# Design review: a minibinder against the regulator PF1231

The starting design was a 71-residue minibinder that laid a strand and a helix against PF1231, an uncharacterized HTH-type transcriptional regulator from Pyrococcus furiosus.

Target sequence: MLDELDKRILYFLQEDGRRSYSEIARILGVPESTVRVRVKKMLKNGIIRKFAALINPFKAGYEIVAVIAVDVEPNKVREVAEKLAELNEVDVLGIATGAHDIFMQVTVKSLRELEEFLLDKLGKIEGIKSTETSILTSVKKWGYARVF

Starting binder: SHGDNAVITARIRFPREAGIVVPVIPDVSVAIESDDPEFAARVQRAMDELRDLLLAREREDRARVAARRAQ

Here is the predicted structure of the unmutated complex.
Amino acid sequence: MLDELDKRILYFLQEDGRRSYSEIARILGVPESTVRVRVKKMLKNGIIRKFAALINPFKAGYEIVAVIAVDVEPNKVREVAEKLAELNEVDVLGIATGAHDIFMQVTVKSLRELEEFLLDKLGKIEGIKSTETSILTSVKKWGYARVF
Amino acid sequence: SHGDNAVITARIRFPREAGIVVPVIPDVSVAIESDDPEFAARVQRAMDELRDLLLAREREDRARVAARRAQ
Repeated sequence: MLDELDKRILYFLQEDGRRSYSEIARILGVPESTVRVRVKKMLKNGIIRKFAALINPFKAGYEIVAVIAVDVEPNKVREVAEKLAELNEVDVLGIATGAHDIFMQVTVKSLRELEEFLLDKLGKIEGIKSTETSILTSVKKWGYARVF
Repeated sequence: SHGDNAVITARIRFPREAGIVVPVIPDVSVAIESDDPEFAARVQRAMDELRDLLLAREREDRARVAARRAQ
């Protein structure tokens, strides 16, 4: 369970993940070793998943970001979701309730690669009944959940 | 310009007949909300390209199935 110190550390790291533990410790009035131990613990237990750069794919040679809704045969949703989650093109994927069984976001270099993904990669996965793909022609906000 | 937004949508079904999946593309469409004609033109061209790619593959897949059944 996160205590109040943990939450304050997460706030600063969500603002800038390169912020030094000594700086965070100074602001919070605790020893640097306390911050380091808390961050190590949060990495080990998965509260902090990882430290990584956030990339704007449009500036890195990837022209297409798409959101794909997937309908699956009723007894194959978990199997299909696991196979889809292994694909390198998939940024995030979740099993959902409502009109569709799975939602995922994919990033590819071009429309030809999107076509190949939709027809070749998805076409190899038994259990997919249909997909609905929406291409994002602009992205107004990049990032991950920022809850602290 | 303000409010340059668009969504290109493609729907694909994967019907299964005798263990063979032949994708069907019932719809590729676009919705554009922009007063910038250059943006709107780029989005329309992207939609047309995606539609052409998907339909070409659909035709190729159907031709392969037809050729196998004729053997």

All structures and shifts in binding described here were computed, and none was checked by experiment.

The binder's first strand paired with a target strand, its Ile8, Ala10, Ile12 and Phe14 making backbone hydrogen bonds to target Ile135, Thr133, Thr131 and Lys129, respectively. From the binder's helix, Leu50, Leu53 and Leu54 covered a helical target surface that included Leu111, Leu114 and Leu119. Binder Arg57 formed salt bridges with target Glu115 and Asp120.

## 1. Arg11Asn

Arg11, on the binder's first strand, formed a salt bridge with target Glu132. With asparagine in its place, the variant ranked about level with the starting design, which was retained. Asn11 still touched Glu132, suggesting that the charge pairing added little.

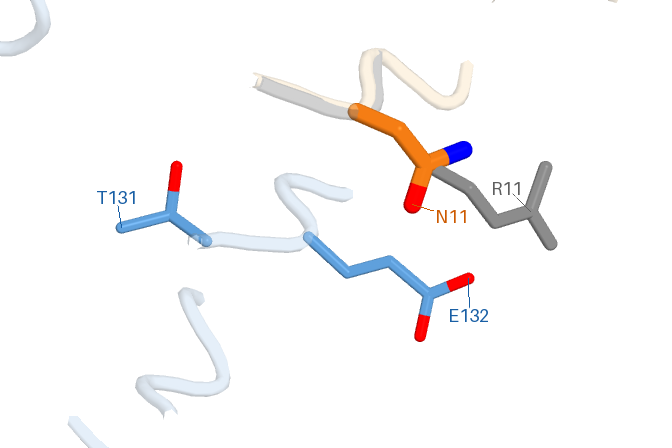
Arg11Asn, with the old side chain in gray, the new one in orange, and target Thr131 and Glu132 in blue. In every panel, a dashed line is a polar contact in that particular model; the text goes by what most predictions agree on, which may be fewer bonds.

## 2. Leu54Ile

Binder Leu54, a helix residue resting on target Glu115 and Leu119, became isoleucine. The variant came out far behind in the prediction and was dropped. It could not be placed reliably on the target, so no contacts explain the result. Isoleucine branches closer to the backbone and may have fitted this helical site poorly.

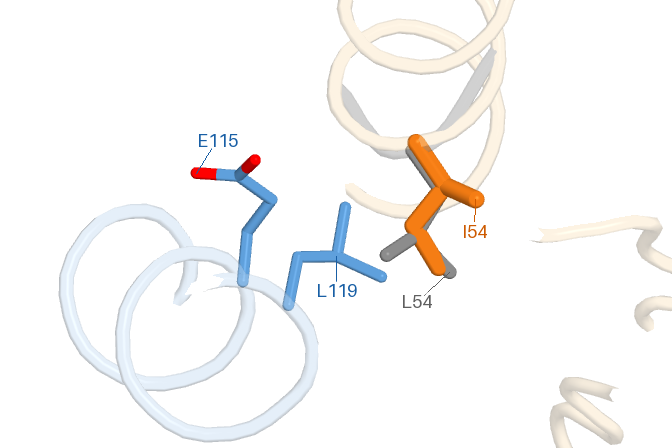
Leu54Ile, shown with target Glu115 and Leu119.

## 3. Leu50Val

Valine replaced binder Leu50, which reached from the helix to target Leu111 and Leu114. This substitution was expected to hurt binding and was not kept. Val50 held on to Leu111 but lost Leu114, so the shorter side chain probably left the hydrophobic patch underfilled.

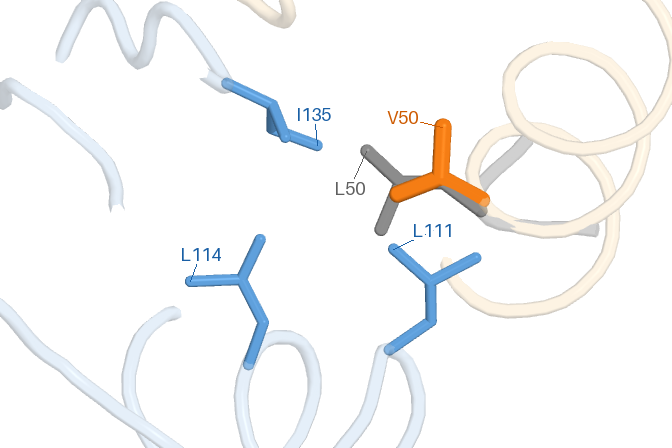
Leu50Val, shown with target Leu111, Leu114 and Ile135.

## 4. Leu50Phe

The same binder leucine, lying against target Leu111 and Leu114, was next changed to phenylalanine. The modelled interface improved slightly, making this the best design so far. Phe50 kept those neighbors and also reached target Glu115, Leu118 and Ile135. Together with the valine result, this suggested that the site rewarded fuller hydrophobic packing.

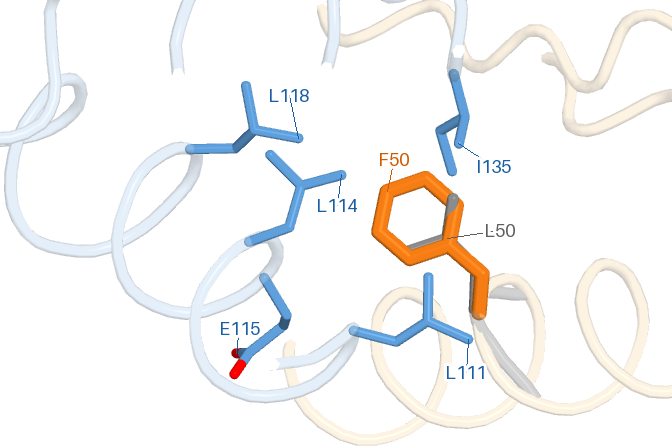
Leu50Phe among target Leu111, Leu114, Glu115, Leu118 and Ile135.

## 5. Leu53Asn

On the binder's helix, Leu53 contacted target Leu111, Arg112 and Glu115. Asparagine there gave a poorer predicted binder, and leucine stayed. Asn53 hydrogen-bonded to Glu115 but lost Leu111 and Arg112, while binder Arg57 lost its salt bridge to Glu115. The new bond, even with added contacts from binder His2, apparently could not offset those losses.

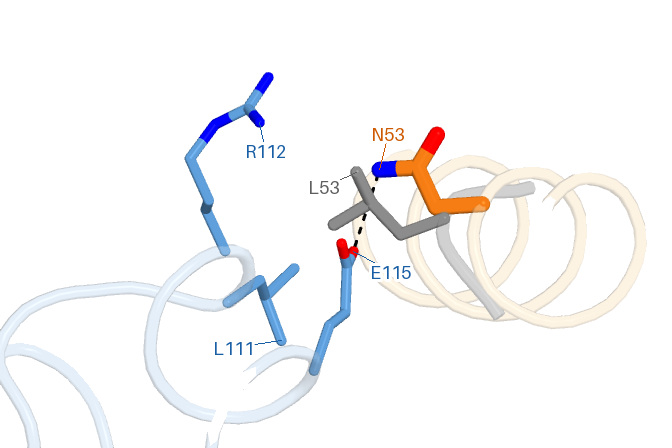
Leu53Asn beside target Leu111, Arg112 and Glu115.

## 6. Pro15Lys

Pro15, in the binder's first strand, had no stable contact with the target and was replaced by lysine. The variant ranked slightly higher and was carried forward. Lys15 found no lasting partner either, but neighboring Phe14 traded its packing against target Lys129 and Ser130 for Leu119. Removing proline's backbone constraint may have let the ring settle differently.

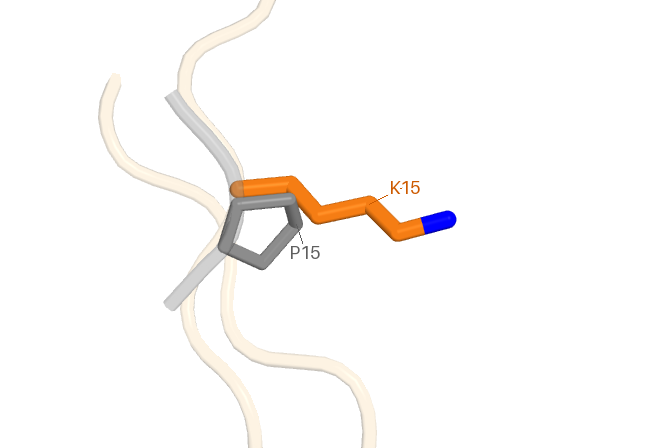
Pro15Lys, with no target residue near enough to be drawn.

## 7. His2Pro, Pro26Leu and Val30Pro

These substitutions altered binder His2, in a loop, and Pro26 and Val30, in the second strand, none of which consistently touched the target. The combination came out slightly ahead in the prediction, and all three were kept. The new residues made no persistent target contacts either, leaving the gain unexplained. An effect on the binder's own fold was possible, but no single substitution could be credited.

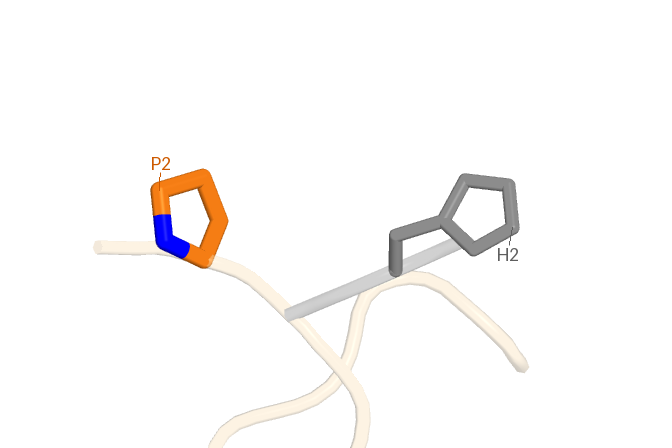
His2Pro, with the old binder laid onto the new pose and no target residue close enough to show.

## 8. Ala6Gln, Phe14His and Arg57Ile

In the binder's first strand, Ala6 met target Thr137, and Phe14 lay against target Leu119, Gly123 and Ile128. On its helix, Arg57 paired with target Glu115 and Asp120. Changing them to glutamine, histidine and isoleucine, respectively, made the modelled interface deteriorate sharply, and the variant was discarded.

The binder shifted and its strand pairing changed: His14 bonded to target Thr131 instead of Lys129, and binder Thr9 replaced Ile8 opposite target Ile135. Gln6 lost contact, while Ile57 only grazed the target. Both the altered pairing and the missing salt bridges probably contributed.

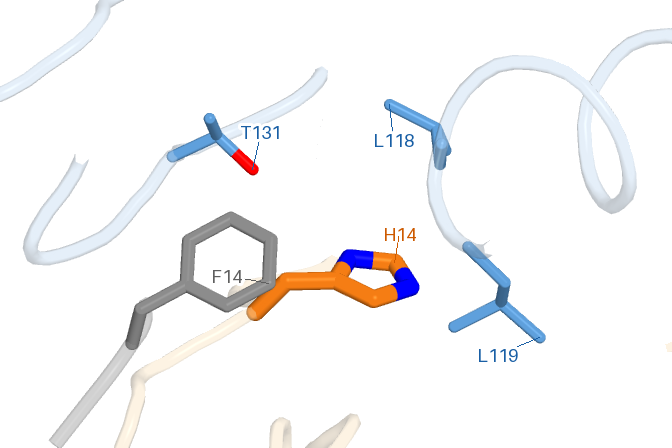
Phe14His near target Leu118, Leu119 and Thr131, with the old binder laid onto the new pose.

## 9. Arg13Ala, Val21Arg and Leu53Arg

Among the binder residues replaced here, Arg13 in the first strand brushed target Lys129 and Ser130, Val21 in the second skimmed Gly123, and helical Leu53 covered Leu111, Arg112 and Glu115. The variant ranked lower than the best design so far and was set aside.

Ala13 remained marginal, Arg21 hydrogen-bonded to the target backbone at Gly123, Ile125 and Ile128, and Arg53 formed a salt bridge with target Glu115. However, binder Phe14, Glu49 and Phe50 lost their respective contacts with target Leu119, Leu111 and Leu118. Lost packing may have outweighed the polar gains, though the substitutions' effects could not be separated.

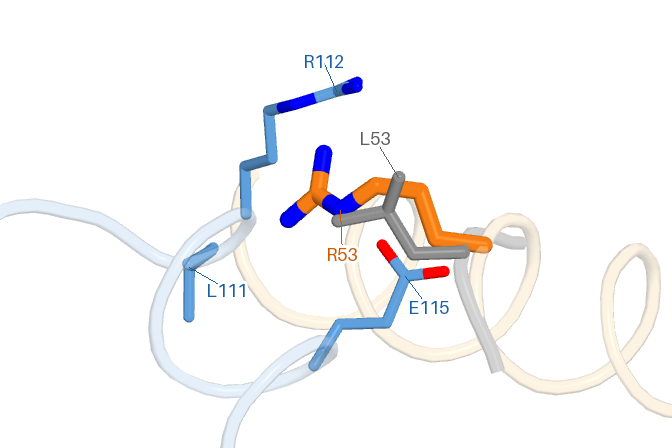
Leu53Arg beside target Leu111, Arg112 and Glu115.

## 10. Arg57Asn

Binder Arg57, which leaned on target Leu119 and bridged to Glu115 and Asp120, became asparagine. The result was a far poorer predicted binder, so arginine remained. Asn57 still touched Leu119 and hydrogen-bonded to Glu115, but the salt bridges were gone. This acidic patch likely needed the reach and positive charge that a short, neutral amide lacks.

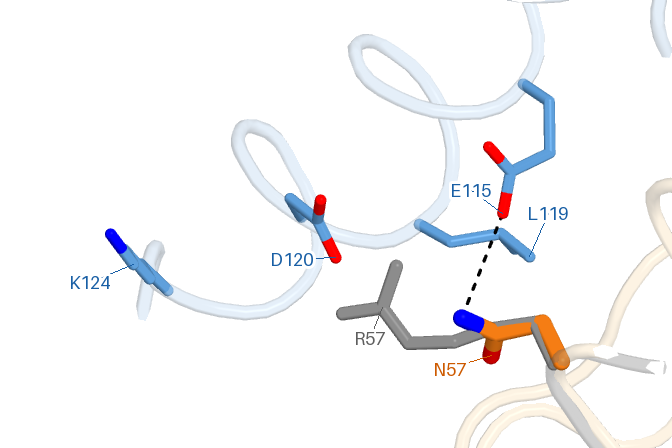
Arg57Asn, shown with target Glu115, Leu119, Asp120 and Lys124.

## 11. Met47Arg

Arginine replaced Met47, a binder helix residue without sustained target contact. The substitution was expected to help binding and joined the best design so far. Arg47 did not engage the target steadily either, and binder Phe50 lost target Leu118, so the contacts offered no explanation. Arginine may simply have suited this part of the binder's helix.

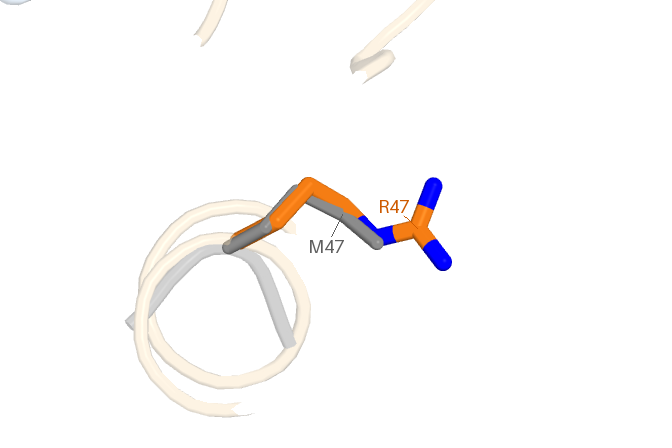
Met47Arg, with no target residue within drawing distance.

## 12. Arg13Ala

Binder Arg13, which only brushed target Lys129 and Ser130, was now changed to alanine alone. The variant fell behind in the prediction and was not adopted. Ala13 made the same faint contacts, and small changes elsewhere gave no clear cause. Alanine's weak preference for strands might have loosened the paired segment.

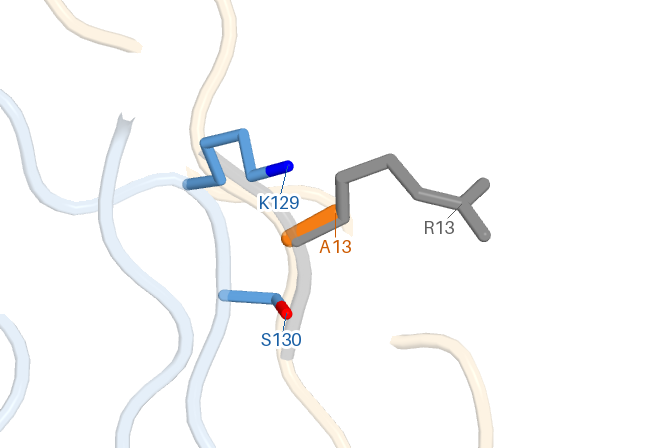
Arg13Ala next to target Lys129 and Ser130.

## 13. Thr9Arg, Arg13Asp and Ala46Leu

Before these substitutions, binder strand residue Thr9 rested on target Glu132, binder Arg13 grazed target Lys129 and Ser130, and Ala46 on the binder's helix scarcely reached target Leu111. The modelled interface deteriorated, and none of the three was kept.

Arg9 gained a salt bridge to Glu132, Leu46 settled against Leu111, and Asp13 stayed peripheral. Binder Ala6 lost its hold on target Thr137, which bonded to binder Asn5 instead. Aspartate, like alanine, is a poor strand former, making position 13 a plausible but unproven cause.

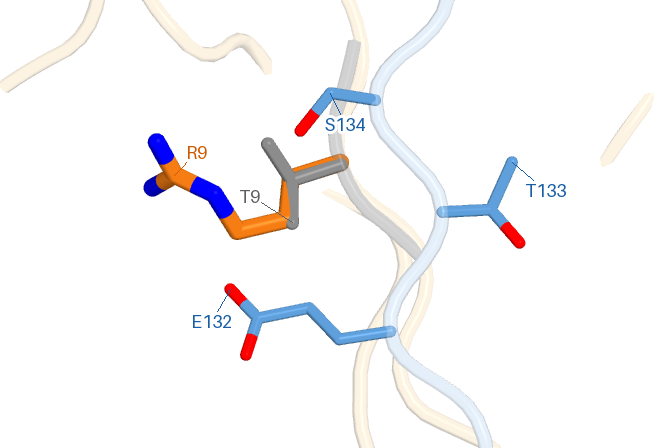
Thr9Arg alongside target Glu132, Thr133 and Ser134.

## 14. Pro2Asn

Pro2, in the binder's opening loop, lightly touched target Lys140 and was changed to asparagine. The variant ranked slightly lower, so proline stayed. Asn2 had no regular target contact, and contacts gained elsewhere did not explain the decline. A more flexible loop may have carried a small cost.

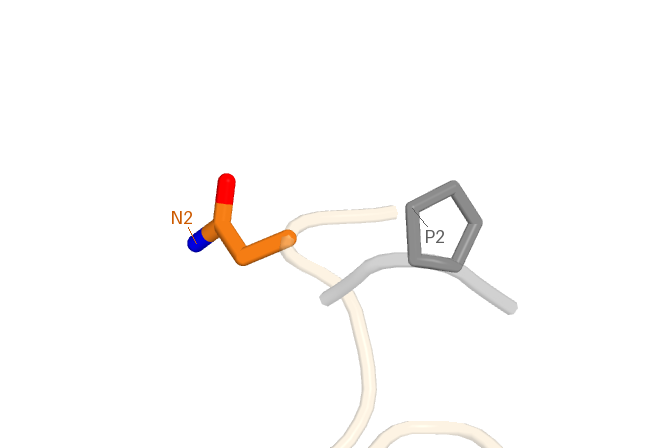
Pro2Asn, with the old binder laid onto the new pose and no target residue near enough to appear.

## The final design and what the target wants

The best design overall was variant 11, which carried His2Pro, Pro15Lys, Pro26Leu, Val30Pro, Met47Arg and Leu50Phe. It ranked far higher than the starting design, and its interface was predicted with confidence.

Final binder: SPGDNAVITARIRFKREAGIVVPVILDVSPAIESDDPEFAARVQRARDEFRDLLLAREREDRARVAARRAQ

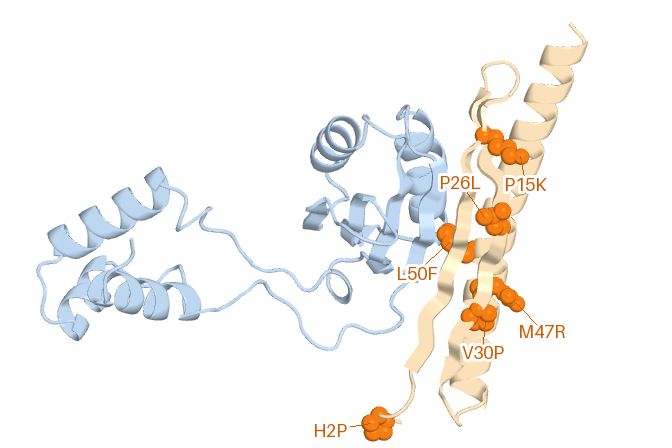
The final complex, with the target in pale blue, the binder in pale orange and side chains that differ from the start as orange spheres.

The predictions favored a binder strand paired with target Lys129 through Ile135, with hydrophobic side chains at binder positions 8, 12 and 14. On the binder's helix, they favored a large hydrophobic residue such as phenylalanine at 50, leucines at 53 and 54, and arginine at 57 to reach target Glu115 and Asp120. Away from the main contacts, they preferred binder Arg13 and Arg47 and, slightly, Lys15 and Pro2, while position 11 tolerated asparagine.

The predictions disfavored valine at binder position 50, isoleucine at 54, alanine at 13, a polar residue at 53 and loss of the long, charged side chain at 57. Variants that gained hydrogen bonds or salt bridges while giving up packing on the target's leucine-rich surface ranked lower.